# Mutating a minibinder against GreA

The target is the transcription elongation factor GreA from the Microgenomates group, and the starting design is a helical minibinder of 70 residues.

Target sequence: MSDQYNLSQEGYDKLIKELDELKNDKRPQAVQRLATARSMGDLSENSEYTAAKDDLGLIDSRIMEIEQIAQNAHIVEHHAGESTVQIGNKVLVKSDDSEELYHIVGEFEADITAGKISESSPIGKALLGAKVGTTVSVTIPAGTVTYKVVKID

Starting design: SLSPKEREEQEARDAKIVNKLIDQIAERAKEKGKDPKEYRRQILLMQLNTGPNGEQVIEILRMMLDKLNQ

Folding the sequences together gives this model.
């Protein structure tokens, strides 16, 4: 058995919600938009028809992607107070003059602006397996950044 | 290709360039009435997510600075 996609339960549920929205809301709207654009006559240069066609294609591609992920998902459960950092944990770290809360997630859940750090990123790799009170170092182009693991949720 | 010592020296040179660009971006953002701390945070997050490729980061930072200079 191959674990191609490690996800938190929350991440899996979000994907399934997105899939439902795509199939039952966005795709029907995109199909209607395409049908409406087509009904406007011989408009092979119609920018609305082209946009509608492209949008439907993106929706179908995303549906296929989510279905692939869901079919091959391995849900990793986490519990507050974990002894080591694992996927799904929220990790409070301390650097020189700030504290940051990073949520370690699977590659397809990553959202750096929301603090969701991929397990495969340099910071994610450095934090995985770390214990509270330990210090991890991440090498980035600006130099080496050091974080102390304060709390694992 | 590069020896461990040569790699360390290249990384040190790249780090100086990167840090100078970060400071320039933050200073220019402040001059434009934007939040320099937010720029520094976003640059840090970008580096933490992408890793140690100094050449790519330098290029991105130069483009950010150019955009701020417009």
């Amino acid at each position: 058995m191959s674990d191609q996609y490690n996800l938190s339960q929350e991440g899996y549920d979000k994907l399934i919600k997105e899939l439902d929205e795509l199939k039952n809301d966005k795709r029907p709207q995109a199909v209607q938009r395409l049908a409406t654009a087509r009904s406007m006559g011989d408009l092979s240069e119609n920018s609305e028809y082209t946009a509608a066609k492209d949008d439907l294609g993106l929706i179908d591609s995303r549906i296929m992607e989510i279905e692939q992920i869901a079919q091959n998902a391995h849900i990793v459960e986490h519990h507050a107070g974990e002894s080591t950092v694992q996927i799904g944990n929220k990790v409070l770290v301390k650097s020189d003059d700030s504290e940051e809360l990073y949520h370690i997630v699977g590659e397809f859940e990553a959202d750096i602006t929301a603090g969701k750090i991929s397990e495969s990123s340099p910071i994610g790799k450095a934090l995985l397996g770390a214990k509270v009170g330990t210090t991890v170092s991440v090498t980035i182009p600006a130099g080496t950044v050091t974080y102390k693991v304060v709390k694992i949720d | 290709s590069l020896s461990p010592k040569e790699r360390e020296e290249q990384e040190a040179r790249d780090a100086k360039i990167v840090n100078k660009l970060i400071d320039q971006i933050a200073e220019r953002a402040k001059e434009k009435g934007k939040d320099p701390k937010e720029y520094r945070r976003q640059i840090l997050l970008m580096q933490l997510n992408t890793g140690p490729n100094g050449e790519q980061v330098i290029e991105i930072l130069r483009m950010m600075l150019d955009k701020l200079n417009q």

Below, residues numbered 100 or higher belong to the target, and the rest to the binder.

The binder's second helix makes much of the contact. Leu48 rests against the target's Ile123, Val138 and Tyr147 and shares a backbone-to-backbone hydrogen bond with Ile123. Leu45 lies against Tyr102 and Ile112, Asn49 also meets Ile112, and Arg41 forms a salt bridge with Glu100.

All three helices approach the target's loop at Pro141 and Ala142. Gln47 lies along Ile140 and Pro141, Val18 covers Pro141 and Ala142, and Val57 meets Pro141. Both Gln47 and Asn19 hydrogen-bond to the backbone of Ala142, which Asn19 also leans on.

All structures and outcomes here come from computer prediction, not from measurement. Each trial mutates the baseline, meaning the best design so far.

## Trial 1: Gln47 to His, Leu48 to Val

With these mutations, the binder is predicted to bind far worse. The model cannot place it reliably, so its new contacts are unknown. Valine is shorter than leucine and may not reach Val138 and Tyr147, while histidine may be unable to copy glutamine's bond to Ala142.

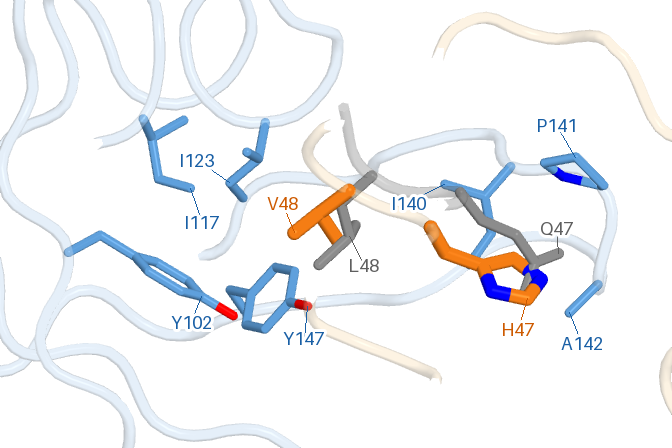
Leu48 to Val and Gln47 to His near Ile123, Ile140, Pro141 and Tyr147, with old side chains gray, new ones orange and target residues blue. In every panel, a dashed line is a polar contact in that particular model; some don't hold up in repeat predictions, and the text doesn't count them.

## Trial 2: Asp14 to Glu, Arg41 to Thr

This pair is predicted to underperform the baseline. Asp14, in the first helix, only grazes Pro141, and Glu14 finds no lasting partner. Neither does Thr41, which is short and uncharged, making the lost salt bridge with Glu100 the likelier cause.

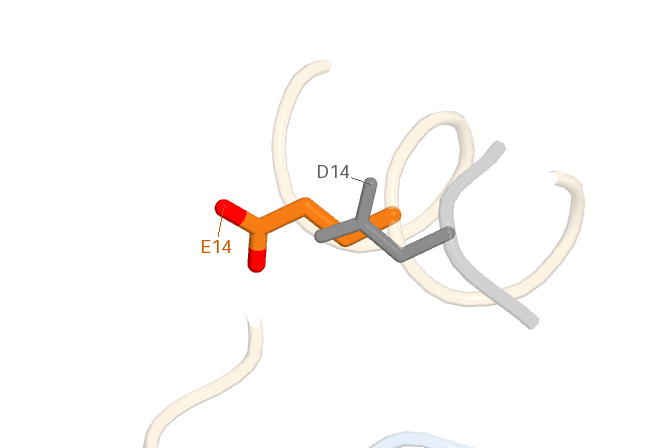
Asp14 to Glu, with no target residue close enough to be drawn.

## Trial 3: Val18 to Lys, Leu48 to Met

With Lys18 and Met48 in place, the binder falls far behind in the predictions. No dependable complex emerges. Lysine brings charge to a nonpolar contact with Pro141 and Ala142, and flexible methionine may fit around Ile123 less snugly than leucine.

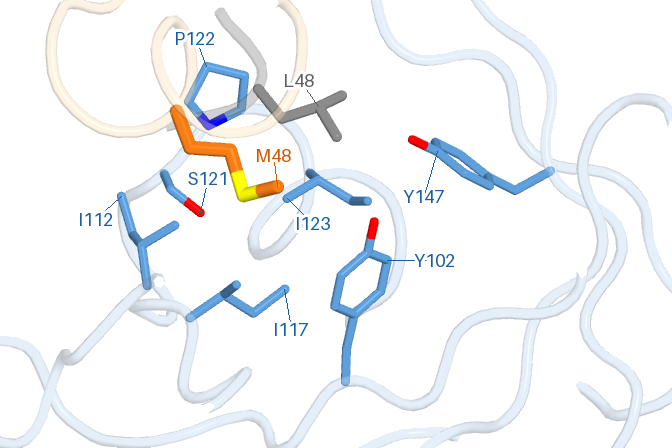
Leu48 to Met near Tyr102, Ile123 and Tyr147.

## Trial 4: Gln47 to Asp, Gly51 to Ala

Versus the baseline, this variant is expected to be a much weaker binder. Asp47 still lies against Ile140 and Pro141 but loses the hydrogen bond to Ala142, and Asn19 stops leaning on Ala142. Aspartate is shorter than glutamine and has no amide to donate a bond. Ala51 presses on Pro122, which the loop glycine only skims, so crowding may contribute.

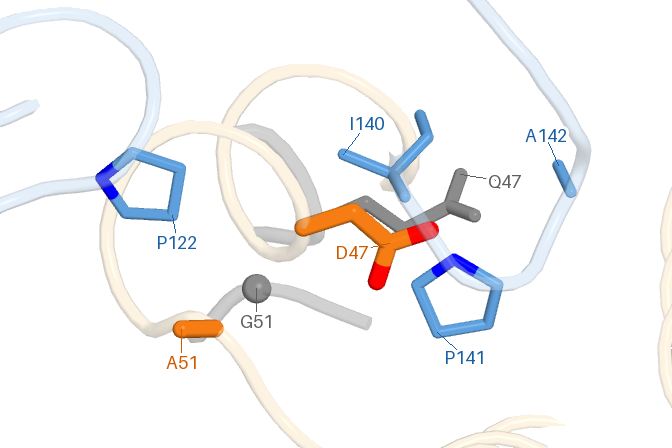
Gln47 to Asp and Gly51 to Ala near Pro122, Ile140, Pro141 and Ala142.

## Trial 5: Ala15 to His, Gly51 to Trp

These mutations seem to hurt predicted binding. Ala15, in the first helix, hardly reaches the target, whereas His15 hydrogen-bonds to the backbone of Pro141 and Ala142. Trp51 settles against Lys125, and Asn49 gains contact with Ile117 and a bond to the Ser118 backbone. These gains do not explain the loss, though replacing glycine may strain the binder's loop.

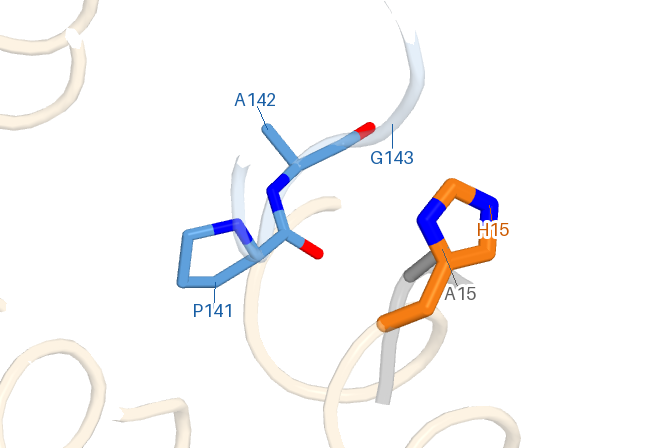
Ala15 to His near Pro141, Ala142 and Gly143.

## Trial 6: Asn49 to Gln, Asn53 to Lys

After these mutations, modelled binding is about the same. Gln49 keeps both the amide chemistry and the contact with Ile112. Lys53, in the binder's loop, brushes Pro141 as lightly as asparagine does. The baseline stays.

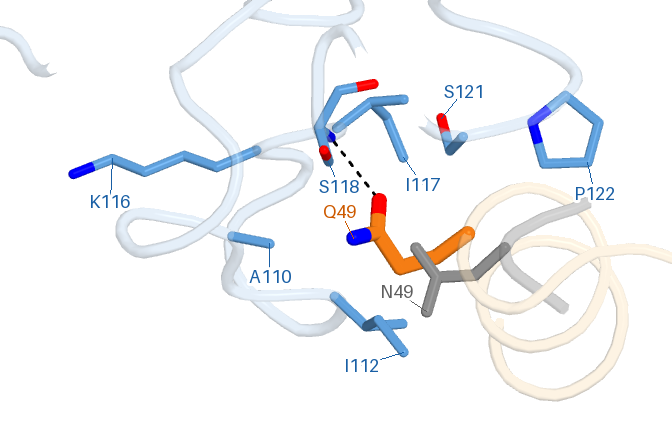
Asn49 to Gln near Ile112, Ile117 and Ser121.

## Trial 7: Gly51 to Leu, Gly54 to Ile

Against the baseline, this pair ranks lower in the predictions. Leu51 only skirts Ser120, Pro122 and Lys125, and Ile54, in the third helix, stays at the fringe of Pro141. Meanwhile Leu45 loses Ile112. The added bulk appears to disturb the fit without gaining a firm contact.

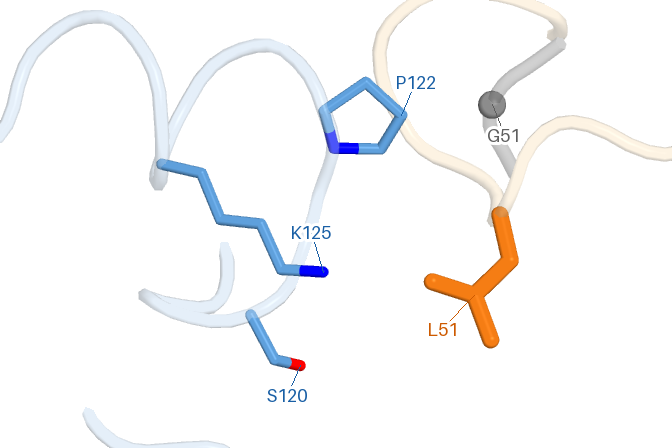
Gly51 to Leu near Ser120, Pro122 and Lys125.

## Trial 8: Arg41 to Tyr, Gly51 to Leu

With Tyr41 and Leu51 in place, the binder is predicted to underperform. Tyr41 lies against Glu100 and hydrogen-bonds to it, but cannot pair with its charge. Leu51 now rests on Pro122, while Asn19 no longer leans on Ala142. Either mutation could be responsible.

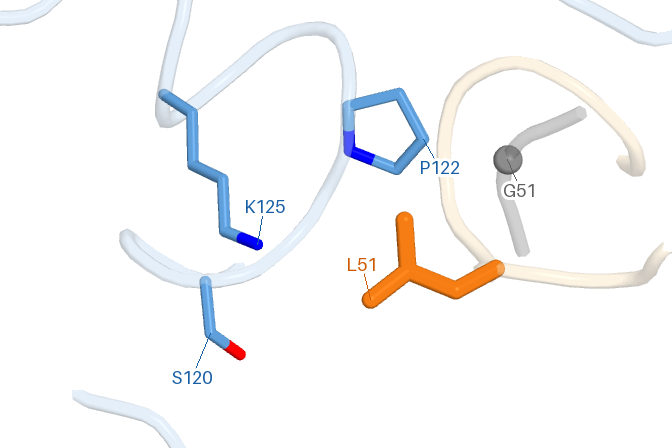
Gly51 to Leu beside Ser120, Pro122 and Lys125.

## Trial 9: Gln47 to Leu, Leu48 to Ile

Compared with the baseline, this variant is modelled as the weaker binder. Leu47 keeps Ile140 and Pro141, but its hydrocarbon side chain cannot hydrogen-bond to Ala142. Ile48 retains both its packing and its backbone bond with Ile123, yet trades Val138 and Tyr147 for Tyr102 and Ile140. Moving a branch nearer the backbone apparently changes the fit even at equal size.

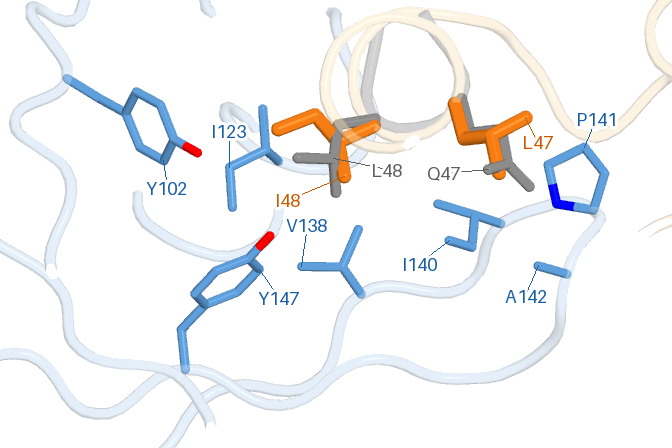
Leu48 to Ile and Gln47 to Leu near Tyr102, Ile123, Ile140 and Tyr147.

## Trial 10: Asp14 to Phe, Leu44 to Ile

This combination seems to hurt predicted binding badly. The binder's position becomes uncertain. Asp14 is marginal to the interface, and Leu44, in the second helix, only brushes Ile140, Val145 and Tyr147, so these contacts offer little explanation.

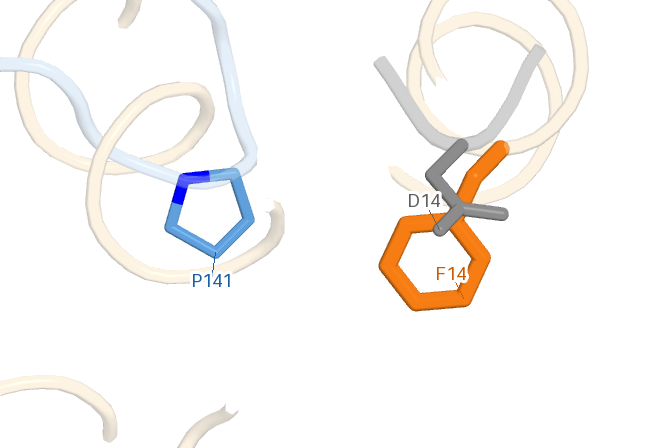
Asp14 to Phe near Pro141, with the variant laid onto the earlier design's pose.

## Trial 11: Val18 to Leu, Leu44 to Phe

Here the binder ends up binding far worse in the predictions. Again there is no trustworthy placement. Both mutations stay hydrophobic but add volume, which may crowd Pro141 and Ala142 at position 18, or Ile140, Val145 and Tyr147 at position 44.

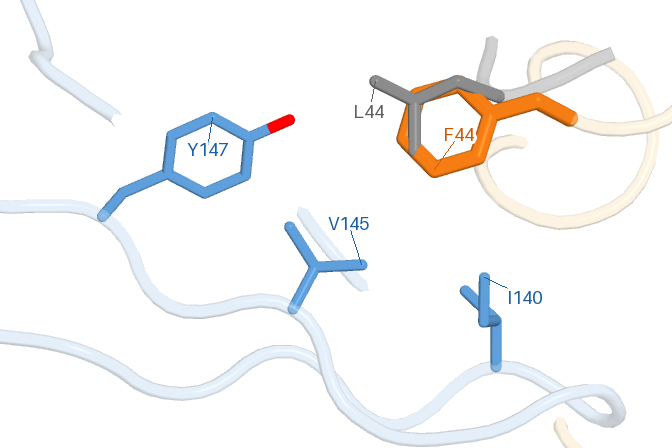
Leu44 to Phe near Ile140, Val145 and Tyr147.

## Trial 12: Ala15 to Arg, Asn53 to Thr

This pair is predicted to outperform the baseline, and both mutations are carried forward. Arg15 extends along Ala142 and Gly143, beyond alanine's reach, while Thr53 stays marginal to Pro141. Asn49 gains Ile117, although Asn19 stops leaning on Ala142 and Leu45 loses Ile112. Arginine's long side chain plausibly helps by covering the target's loop, but neither mutation is tested alone.

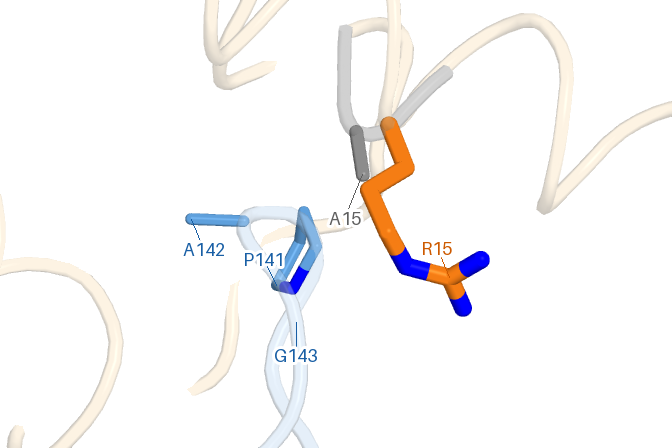
Ala15 to Arg near Pro141, Ala142 and Gly143.

## Trial 13: Leu48 to Ile, Gly51 to Val

With Ile48 and Val51 in place, predicted binding falls far below the new baseline. Ile48 keeps its hold on Ile123 and picks up Ile140, but again gives up Val138 and Tyr147. Val51 presses on Pro122, and Leu45 regains Tyr102. The result suggests that these new contacts are poor substitutes for leucine's reach and glycine's compactness.

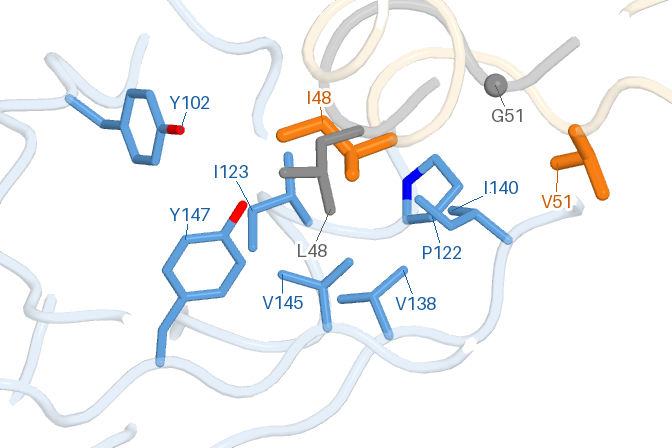
Leu48 to Ile and Gly51 to Val near Pro122, Ile123, Val138 and Tyr147.

## Trial 14: Leu45 to Ile, Asn49 to Lys

Versus the baseline, this variant is expected to bind much more weakly. The model gives no reliable arrangement. In the baseline, Leu45 only skims Glu100 and Tyr102, while Asn49 lies against Ile112 and Ile117. A charged lysine may suit those isoleucines poorly, and Ile45 may unsettle the helix.

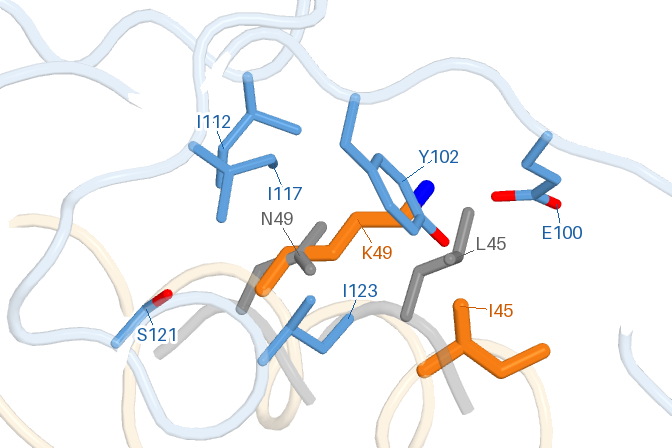
Asn49 to Lys and Leu45 to Ile near Glu100, Tyr102, Ile112 and Ile117.

## Trial 15: Arg41 to Tyr, Leu48 to Val

These mutations seem to damage predicted binding severely. The complex cannot be modelled with confidence. Tyrosine removes the charge facing Glu100, and valine shortens the side chain facing Val138 and Tyr147, so both sites may suffer.

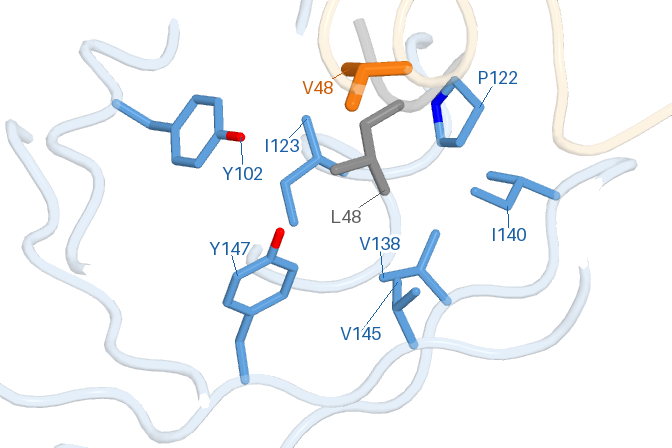
Leu48 to Val near Ile123, Val138 and Tyr147, with the variant laid onto the earlier design's pose.

## Trial 16: Val18 to Ser, Gln47 to Ile

Following these mutations, computed binding is far worse. The binder finds no convincing seat. Serine offers less nonpolar surface than valine does to Ala142, and isoleucine cannot supply glutamine's hydrogen bond to that same residue.

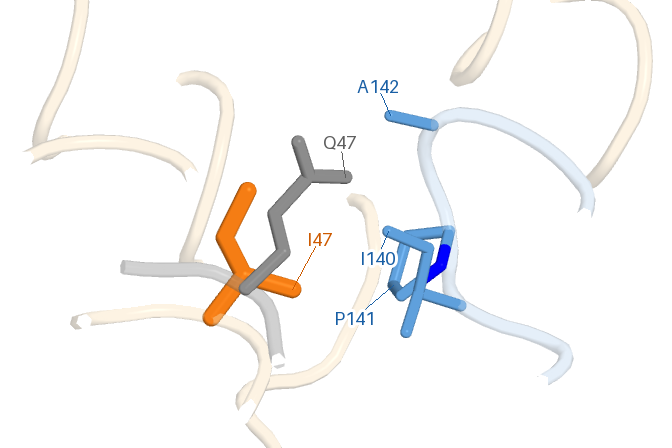
Gln47 to Ile near Ile140, Pro141 and Ala142.

## Trial 17: Asn49 to Ala, Pro52 to Lys

This pair is predicted to outperform the baseline by a wide margin, and both mutations are kept. Ala49 retains Ile112 but lets go of Ile117, and Lys52, in the binder's loop, grazes Pro141 just as proline does. Leu45 recovers Ile112, and Asn19 leans on Ala142 again. Small, helix-favoring alanine may let the helix sit more closely, or removing proline may relax the loop; the trial cannot separate the two.

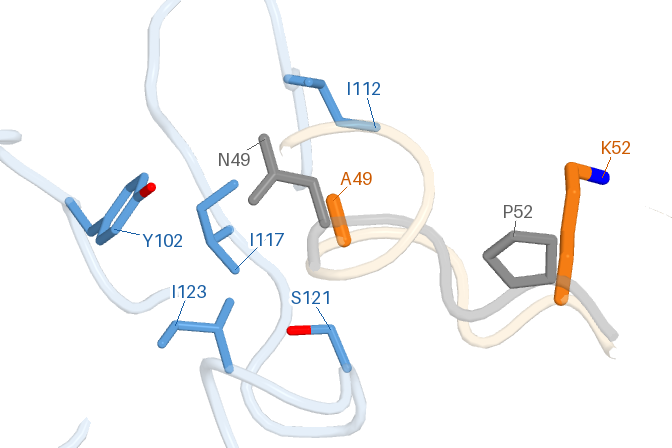
Asn49 to Ala and Pro52 to Lys near Tyr102, Ile112, Ile117 and Ile123.

## What this target wants from a binder

The best design carries Ala15 to Arg, Asn49 to Ala, Pro52 to Lys and Asn53 to Thr, and is predicted to bind far better than the start.

Final design: SLSPKEREEQEARDRKIVNKLIDQIAERAKEKGKDPKEYRRQILLMQLATGKTGEQVIEILRMMLDKLNQ

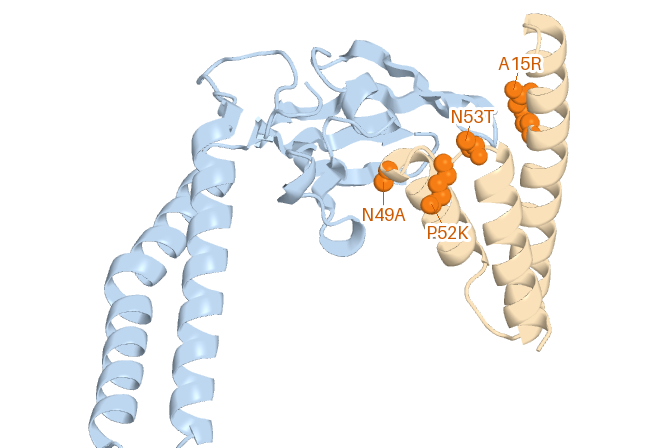
The whole final complex, with the target pale blue, the binder pale orange and the side chains that differ from the start as orange spheres.

Because the mutations come in pairs, each preference is an inference. On the target's hydrophobic surface, the predictions favor Leu48 against Ile123, Val138 and Tyr147, with Leu45 and a small Ala49 against Ile112. Nearby, they favor the positive charge of Arg41 opposite Glu100.

Around the target's Pro141 and Ala142, they favor the amides of Gln47 and Asn19 bonding to the backbone, compact valines at 18 and 57, and the long reach of Arg15, although Asn19 and Val57 are never varied. Lys52 and Thr53 accompany the gains while making little contact themselves.

The predictions argue against replacing Gln47, Arg41 or Val18, adding a side chain at Gly51, or reshaping Leu44 and Leu48 even with other hydrophobic residues. Every variant with such a change ranks below its baseline, including some that gain contacts.